The target is the dirigent protein from Peptococcaceae bacterium.

Target sequence: MALPDGSSSCLISALFDSFPIGRLTSIGVPNGFWTGGYGSFRDGVAFLTNAQLFDNSGTAVGAVQLVVNIPIAQITYVV

Starting minibinder sequence: DDDSLFFFFRPKNFDEDKIKNIIVSVLGSVKEFIFDPDDNLYIFKIPSIEDEDDLLDKIKKLHKKLSKLNQ

In silico complex, binder last:
């Protein structure tokens, strides 16, 4: 079924909502991936806490961020 | 205690068998999967990964394989 308002889907929201807060979670983006604690998913944005960005080679980039907001449009996978 | 991890793709080119093979090759097994063609969404139920170093190792491998899929 097509998304009614341009957001991803109710299924994606339900999957995120099934995660316990603080669960170790990795989120893929086009140029790498974030790994951190799951915070929430609201309004098409996933929140991670104490998150570290890794580049496509798996090398840590920058410092650990206390909070990272990741728009659903940039997410390629979640684990 | 089967903590579920979920996984979804937004592939430019869908190849169910290739995607499934990548997931199994890195994570070892999947308990079930759902493909939602309306959202190009691919969902797997997999065993939880509780060790941070183990997770990072697996995600690094997974990311490399998925990046090649879009080439």
């Amino acid at each position: 079924m097509a998304l009614p308002d341009g957001s991803s889907s109710c299924l994606i929201s339900a999957l995120f909502d099934s995660f316990p807060i603080g669960r170790l979670t990795s989120i893929g983006v086009p140029n790498g991936f974030w790994t951190g604690g799951y915070g929430s998913f609201r309004d098409g944005v996933a929140f991670l806490t104490n998150a570290q960005l890794f580049d496509n080679s798996g090398t840590a980039v920058g410092a650990v961020q206390l909070v990272v907001n990741i728009p659903i449009a940039q997410i390629t996978y979640v684990v | 205690d089967d903590d579920s991890l979920f996984f979804f793709f937004r592939p430019k080119n869908f190849d169910e068998d290739k995607i499934k093979n990548i997931i199994v090759s890195v994570l070892g097994s999947v308990k079930e999967f759902i493909f939602d063609p309306d959202d190009n969404l691919y969902i797997f139920k997999i065993p939880s990964i509780e060790d941070e170093d183990d997770l990072l190792d697996k995600i690094k491998k997974l990311h490399k394989k998925l990046s090649k899929l879009n080439q």

All structures and effects described here are model predictions, and none has been checked by experiment.

## Mutant 1: D38->W, L41->Y, S48->E

In the starting binder, L41 on strand 3 packs against target L11 and I12. Of the two loop residues, D38 grazes target M1 and A2, and S48 has no steady contact.

The mutant is predicted to bind worse, so the start remains the current lead. Y41 keeps target I12 but trades L11 for S8, while W38 and E48 find no partner. Tyrosine may suit this aliphatic patch less well than leucine.

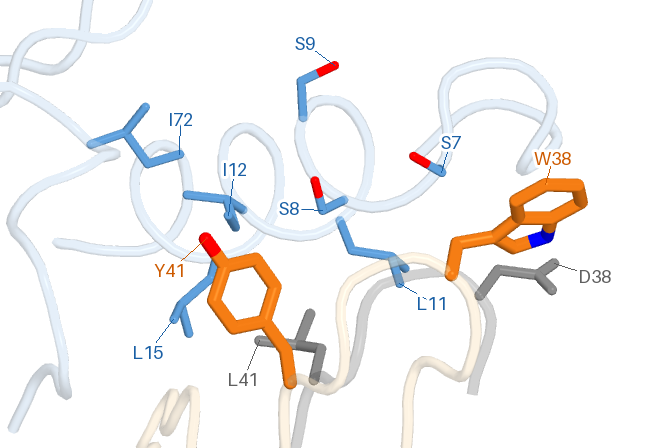
Binder L41->Y and D38->W near target S8, L11 and I12, with old side chains gray, new ones orange and target residues blue. Each close-up shows one of several predicted models, with close polar atoms joined by dashes; the text follows the consensus of the predictions, so the two can differ.

## Mutant 2: R10->N, D39->Y, L56->Y

In the binder's loops, R10 hydrogen-bonds to target S8, and D39 brushes L3 and S8. L56, on helix 2, rests on target T35 and F54.

This combination is computed to be unfavorable and is dropped. Y39 gains packing and a hydrogen bond at target S8, and Y56 keeps leucine's partners, but N10 loses contact. The binder also shifts, pulling its F6 off target L15 and F19, which may outweigh the gains.

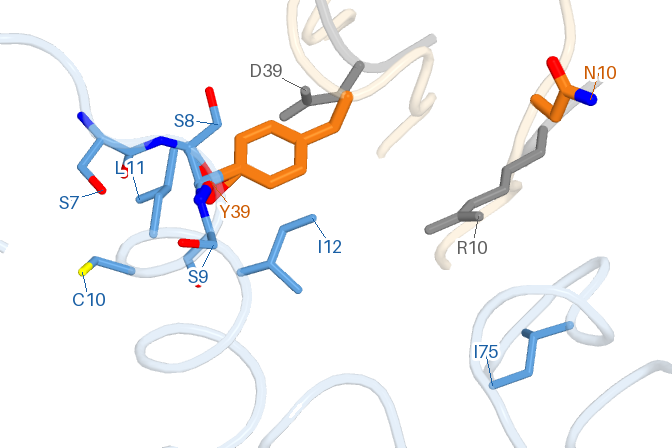
Binder D39->Y and R10->N near target S8, S9 and I12.

## Mutant 3: S4->Y, L55->I, H63->M

Binder S4, on strand 1, skims target F19 and R23. On helix 2, L55 touches target L24, while H63 packs against G32, F33 and N56 and hydrogen-bonds to N56 and Y77.

The mutant is predicted to bind far worse and is discarded. Y4 and I55 make no steady contact, and the binder moves as M63 settles toward target S26 and I27. Methionine cannot reproduce histidine's side-chain hydrogen bonds, a plausible part of the loss.

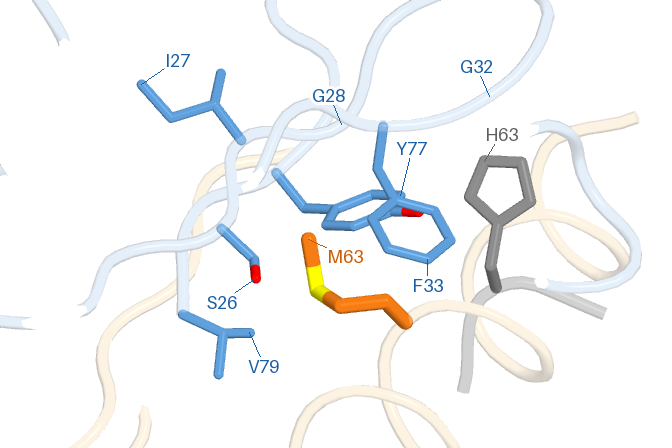
Binder H63->M among target S26, I27, F33 and Y77.

## Mutant 4: D3->Q, F6->W, I49->V

On strand 1, binder F6 lies against target L15, F16, F19 and V78, and D3 just reaches R23. Loop residue I49 has no target partner.

These mutations are predicted to be tolerated, without gain, and are not kept. W6 only grazes target V78 and V79, and Q3 and V49 touch nothing steadily. A new backbone hydrogen bond between binder F9 and target T76 may offset the lost packing.

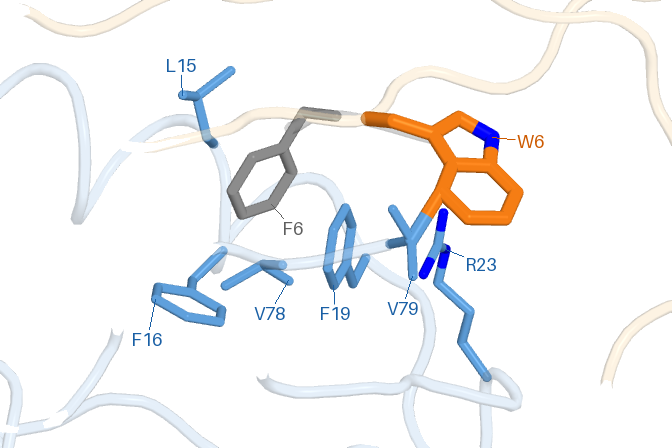
Binder F6->W near target L15, F16, F19 and V78.

## Mutant 5: L5->T, L27->F, I59->V

Binder L5, on strand 1, touches target V79, whereas L27 on helix 1 has no steady contact. I59, on helix 2, sits against target S26, F33, Y77 and V79.

The mutant is predicted to bind better and becomes the current lead. F27 now covers target V79, the smaller V59 keeps S26, F33 and Y77, and the T5 backbone hydrogen-bonds to R23. Strand 1 appears to slide by one residue, with binder F7 taking over target L15 and F6 turning to Y77 and V79. This arrangement may fit better, though no single mutation can be credited.

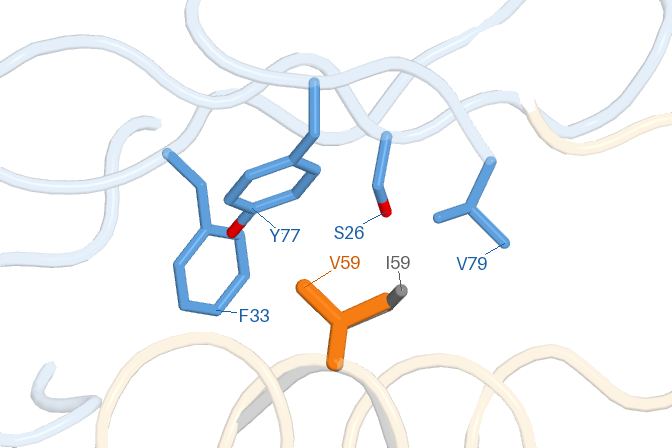
Binder I59->V beside target S26, F33, Y77 and V79.

## Mutant 6: D51->G, L55->I, L62->Q

Binder loop residue D51 brushes target L24. On helix 2, L55 packs against target L24 and V79, and L62 against Y77.

The set is computed to be unfavorable and is left behind. Q62 adds a hydrogen bond to target Y77, but G51 loses contact, and both I55 and binder F27 let go of V79. Thinner hydrophobic packing is a possible cause.

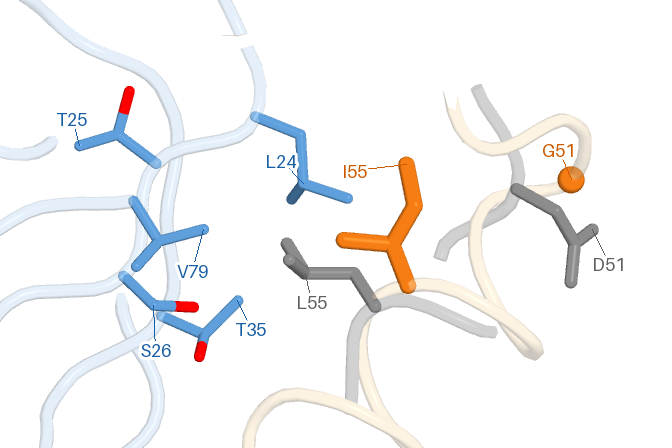
Binder L55->I and D51->G near target L24 and V79.

## Mutant 7: V59->L

Binder V59 occupies the space between target S26, F33 and Y77.

Leucine is predicted to bind worse, so valine stays. L59 reaches target V79 but leaves Y77, and binder L56 loses target T35. With only one mutation made, the likely lesson is that this site is sensitive to side-chain size and shape.

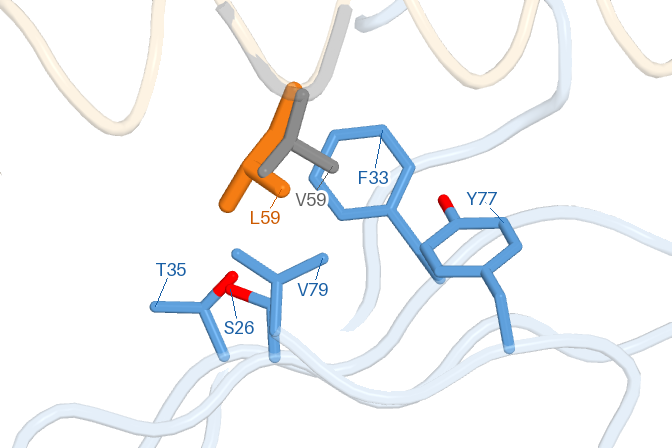
Binder V59->L among target S26, F33, Y77 and V79.

## Mutant 8: T5->N, N13->K, V59->I

The binder's T5 backbone hydrogen-bonds to target R23, and V59 touches S26, F33 and Y77. Binder N13, in a loop, has no partner.

The mutant is predicted to bind worse, and the current lead stands. I59 regains target V79 and K13 stays free, while N5 loses the bond to R23. That loss could matter, as could replacing threonine, which favors strands, with asparagine.

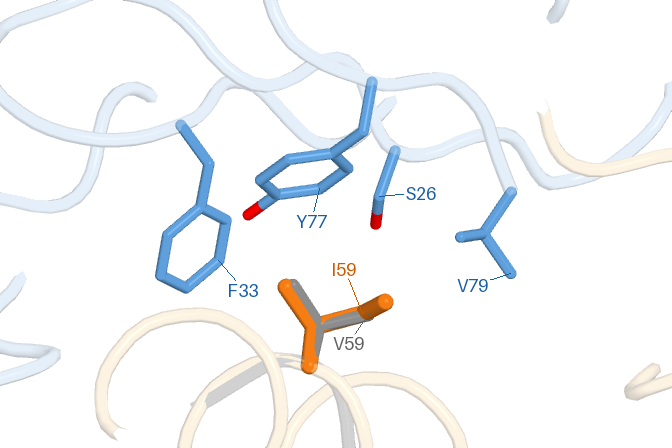
Binder V59->I beside target S26, F33, Y77 and V79.

## Mutant 9: F9->M, E52->M, L55->Y

Binder F9, on strand 1, packs against target I12, I72 and I75 and pairs its backbone with T76. On helix 2, E52 and L55 both touch target L24, with L55 also reaching V79.

The changes are predicted to be tolerated but no better, so none is kept. M52 and Y55 stay on target L24, and Y55 hydrogen-bonds to S26 and the V79 backbone. M9, however, gives up the isoleucine cluster. A gain and a loss may be cancelling.

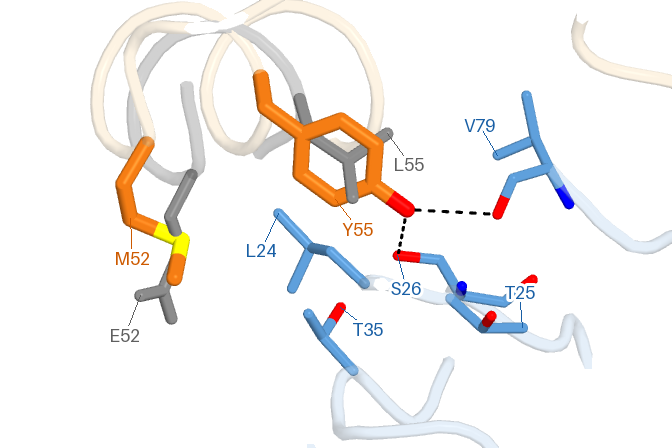
Binder L55->Y and E52->M near target L24, S26 and V79.

## Mutant 10: F27->Y, L56->M, L62->R

Three hydrophobic binder residues change: F27 on target V79, L56 on T35 and F54, and L62 on Y77.

The result is computed to be unfavorable and is set aside. M56 keeps its partners, but Y27 hardly reaches target V79 and R62 leaves Y77. The more polar replacements probably cover this surface less well.

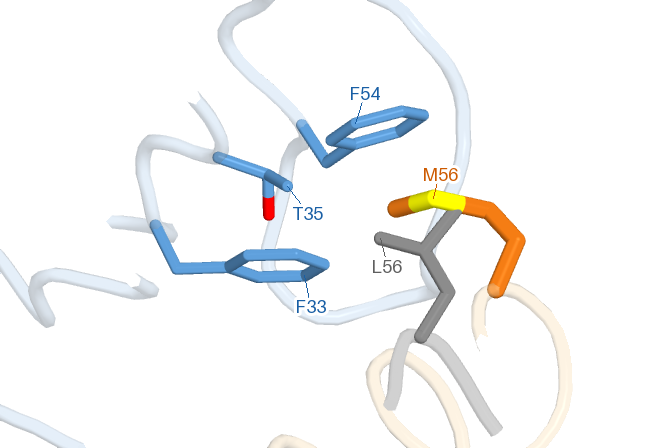
Binder L56->M beside target F33, T35 and F54.

## Mutant 11: V59->D

This mutation puts a charge where binder V59 meets target S26, F33 and Y77.

It is predicted to be damaging, and valine is retained. D59 hydrogen-bonds to target S26, T35 and Y77, yet binder F9 loses its backbone pairing with target T76. The new bonds probably do not repay the cost of stripping water from a carboxylate.

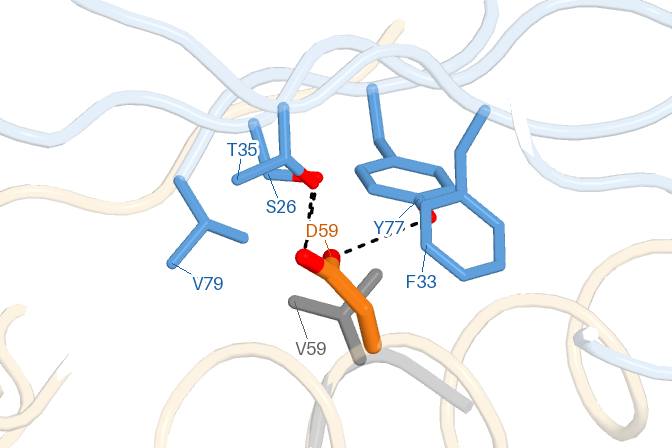
Binder V59->D among target S26, F33, T35 and Y77.

## Mutant 12: F7->Y, I43->R, I46->T

Binder F7 packs against target L15, F16 and V78 and pairs with the V78 backbone. On strand 3, I43 covers target L11 and L15, and I46 grazes V79.

The mutant is predicted to bind much worse and is rejected. Y7 keeps the pairing but loses target F16, R43 only brushes L11, and T46 loses contact. Adding polar and charged groups against the target's hydrophobic helix is the likely problem.

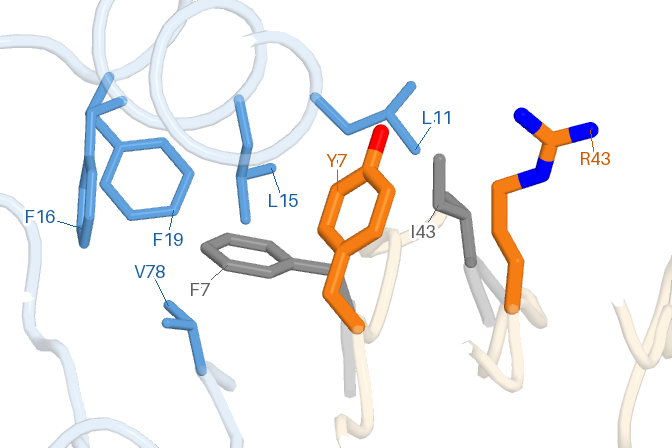
Binder F7->Y and I43->R near target L11, L15, F16 and V78.

## Mutant 13: K60->E

Binder K60, on helix 2, lies against target F33 and G58.

Reversing its charge is computed to be neutral, and lysine stays. E60 touches target S57 and G58 instead. These loop residues are uncharged, which may explain why either sign is accepted.

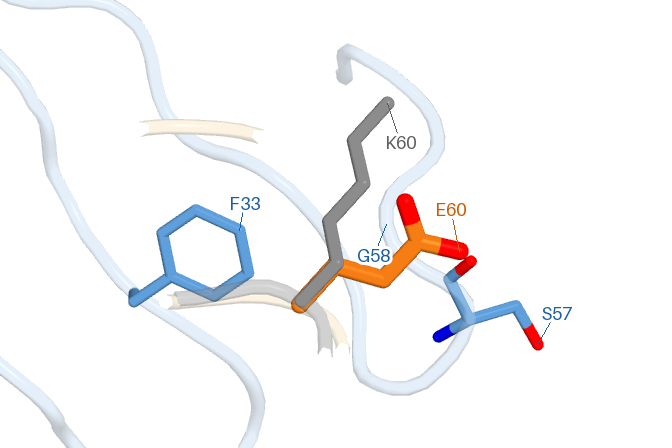
Binder K60->E near target F33, S57 and G58.

## Mutant 14: F8->Q, H63->Y, L66->F

Binder F8, on strand 1, touches target T76 and Y77. On helix 2, H63 bridges target N56 and Y77 with hydrogen bonds, and L66 leans on Y77.

The combination is predicted to be severely damaging and is dropped. Y63 bonds to target N56 and the P30 and G32 backbone but no longer to Y77, and F66 loses contact. Q8 moves onto target I12 and I75, suggesting that strand 1 slips back and places a polar side chain on a hydrophobic patch.

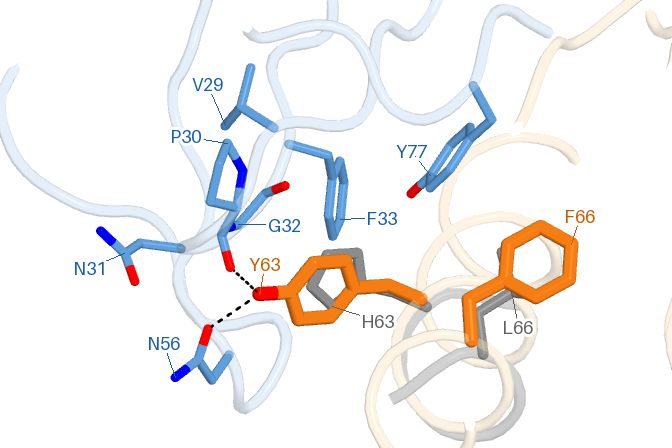
Binder H63->Y and L66->F near target G32, N56 and Y77.

## Mutant 15: F7->Y, I43->L, V59->A

Binder F7 and I43 share target L15, with F7 also on F16 and V78 and I43 on L11. Binder V59 touches target S26, F33 and Y77.

This mutant is predicted to bind far worse and goes no further. Y7 again loses target F16, L43 loses L15, and A59 keeps only F33. Alanine is probably too small, though packing thins at all three sites.

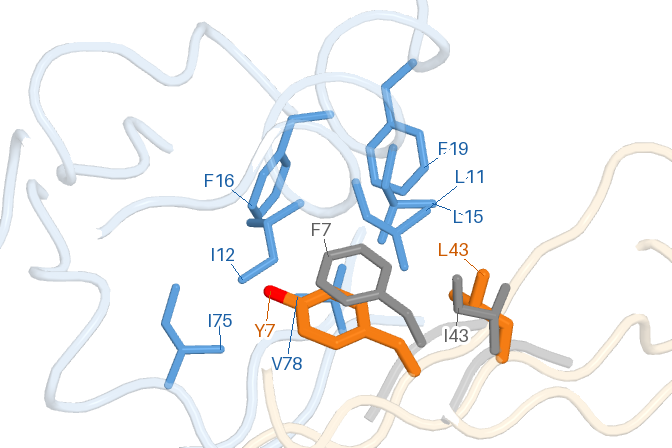
Binder F7->Y and I43->L near target L11, L15 and F16.

## Mutant 16: F7->Y, D51->N, H63->F

Binder F7 rests on target L15, F16 and V78, D51 skims L24, and H63 hydrogen-bonds to N56 and Y77.

The set is computed to be strongly unfavorable, leaving the current lead in place. N51 changes little, F63 packs without hydrogen bonds, and Y7 moves to target Y77 and V79, losing its backbone pairing. Both Y7 and the removal of H63 recur in large predicted losses, but neither is tried alone.

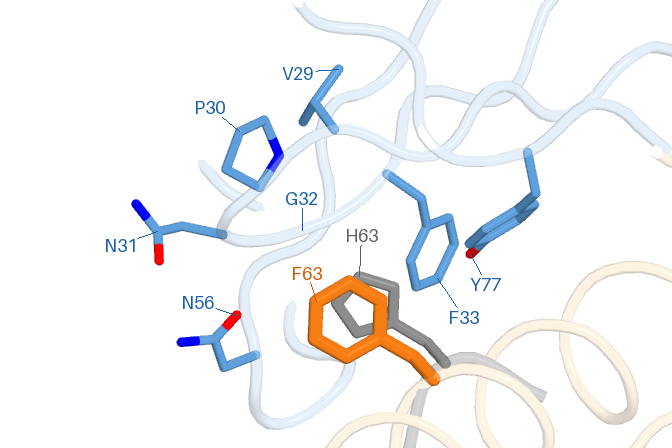
Binder H63->F near target N31, G32, N56 and Y77.

## Mutant 17: F8->L

The ring of binder F8 lies over target T76 and Y77.

Leucine is predicted to be advantageous, and this mutant becomes the current lead. L8 touches only target Y77, while binder S4 gains a hydrogen bond to target R23 and binder V59 reaches V79. A smaller side chain that remains hydrophobic may let its neighbors settle closer.

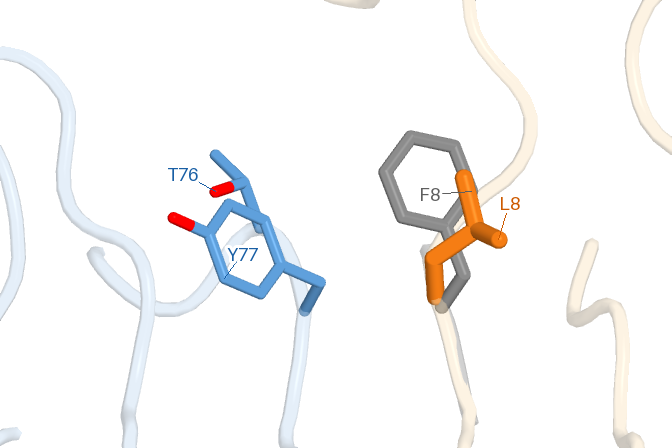
Binder F8->L beside target T76 and Y77.

## Mutant 18: F7->L, E52->D, L55->Y

Binder F7 now packs against target L15, F16, F19 and V78. E52 touches target L24, and L55 touches L24 and V79.

The mutant is predicted to bind better, and all three mutations are kept. L7 preserves phenylalanine's partners and backbone pairing, and D52 stays on target L24. Y55 adds packing on target T25 and hydrogen-bonds to S26 and the V79 backbone. Similar bonds appeared in mutant 9, but here binder F9 is intact, which may let them pay off.

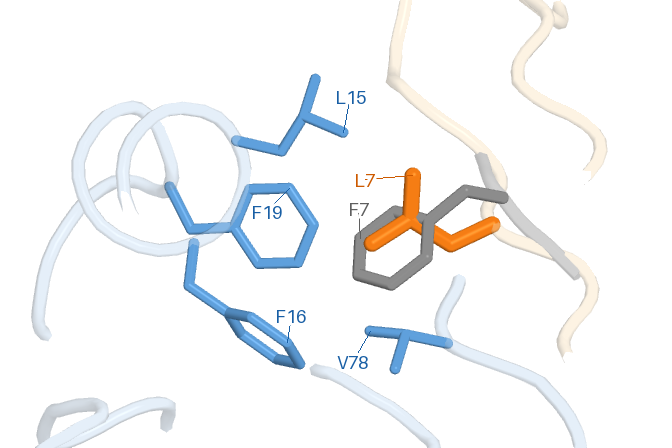
Binder F7->L among target L15, F16, F19 and V78.

## What the predictions favor

Mutant 18 is the best design overall and is predicted to bind far better than the start. It carries L5->T, F7->L, F8->L, L27->F, E52->D, L55->Y and I59->V.

Final sequence: DDDSTFLLFRPKNFDEDKIKNIIVSVFGSVKEFIFDPDDNLYIFKIPSIEDDDDYLDKVKKLHKKLSKLNQ

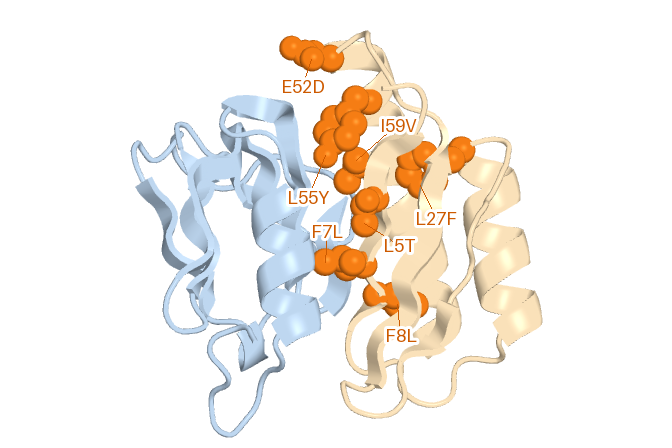
The final complex, with the target pale blue, the binder pale orange and side chains that differ from the start as orange spheres.

The predictions favor a binder strand that pairs with the backbone of target T76 and V78. Binder L7 and F9 supply hydrophobic side chains for target I12, L15, F16, F19, I72 and I75, helped by I43 on L15. Leucine is preferred to phenylalanine at binder position 8, and F27 covers target V79.

On helix 2, the favored pattern is Y55 for packing and hydrogen bonds around target L24, S26 and V79, a compact V59 against S26 and F33, and H63 bridging N56 and Y77. Binder leucines 56, 62 and 66 add hydrophobic cover, while position 60 accepts either charge.

The clearest things to avoid are leucine and aspartate at binder position 59. Tyrosine at 7, arginine at 43 and replacements of H63 also look risky, although that evidence comes only from combined mutations.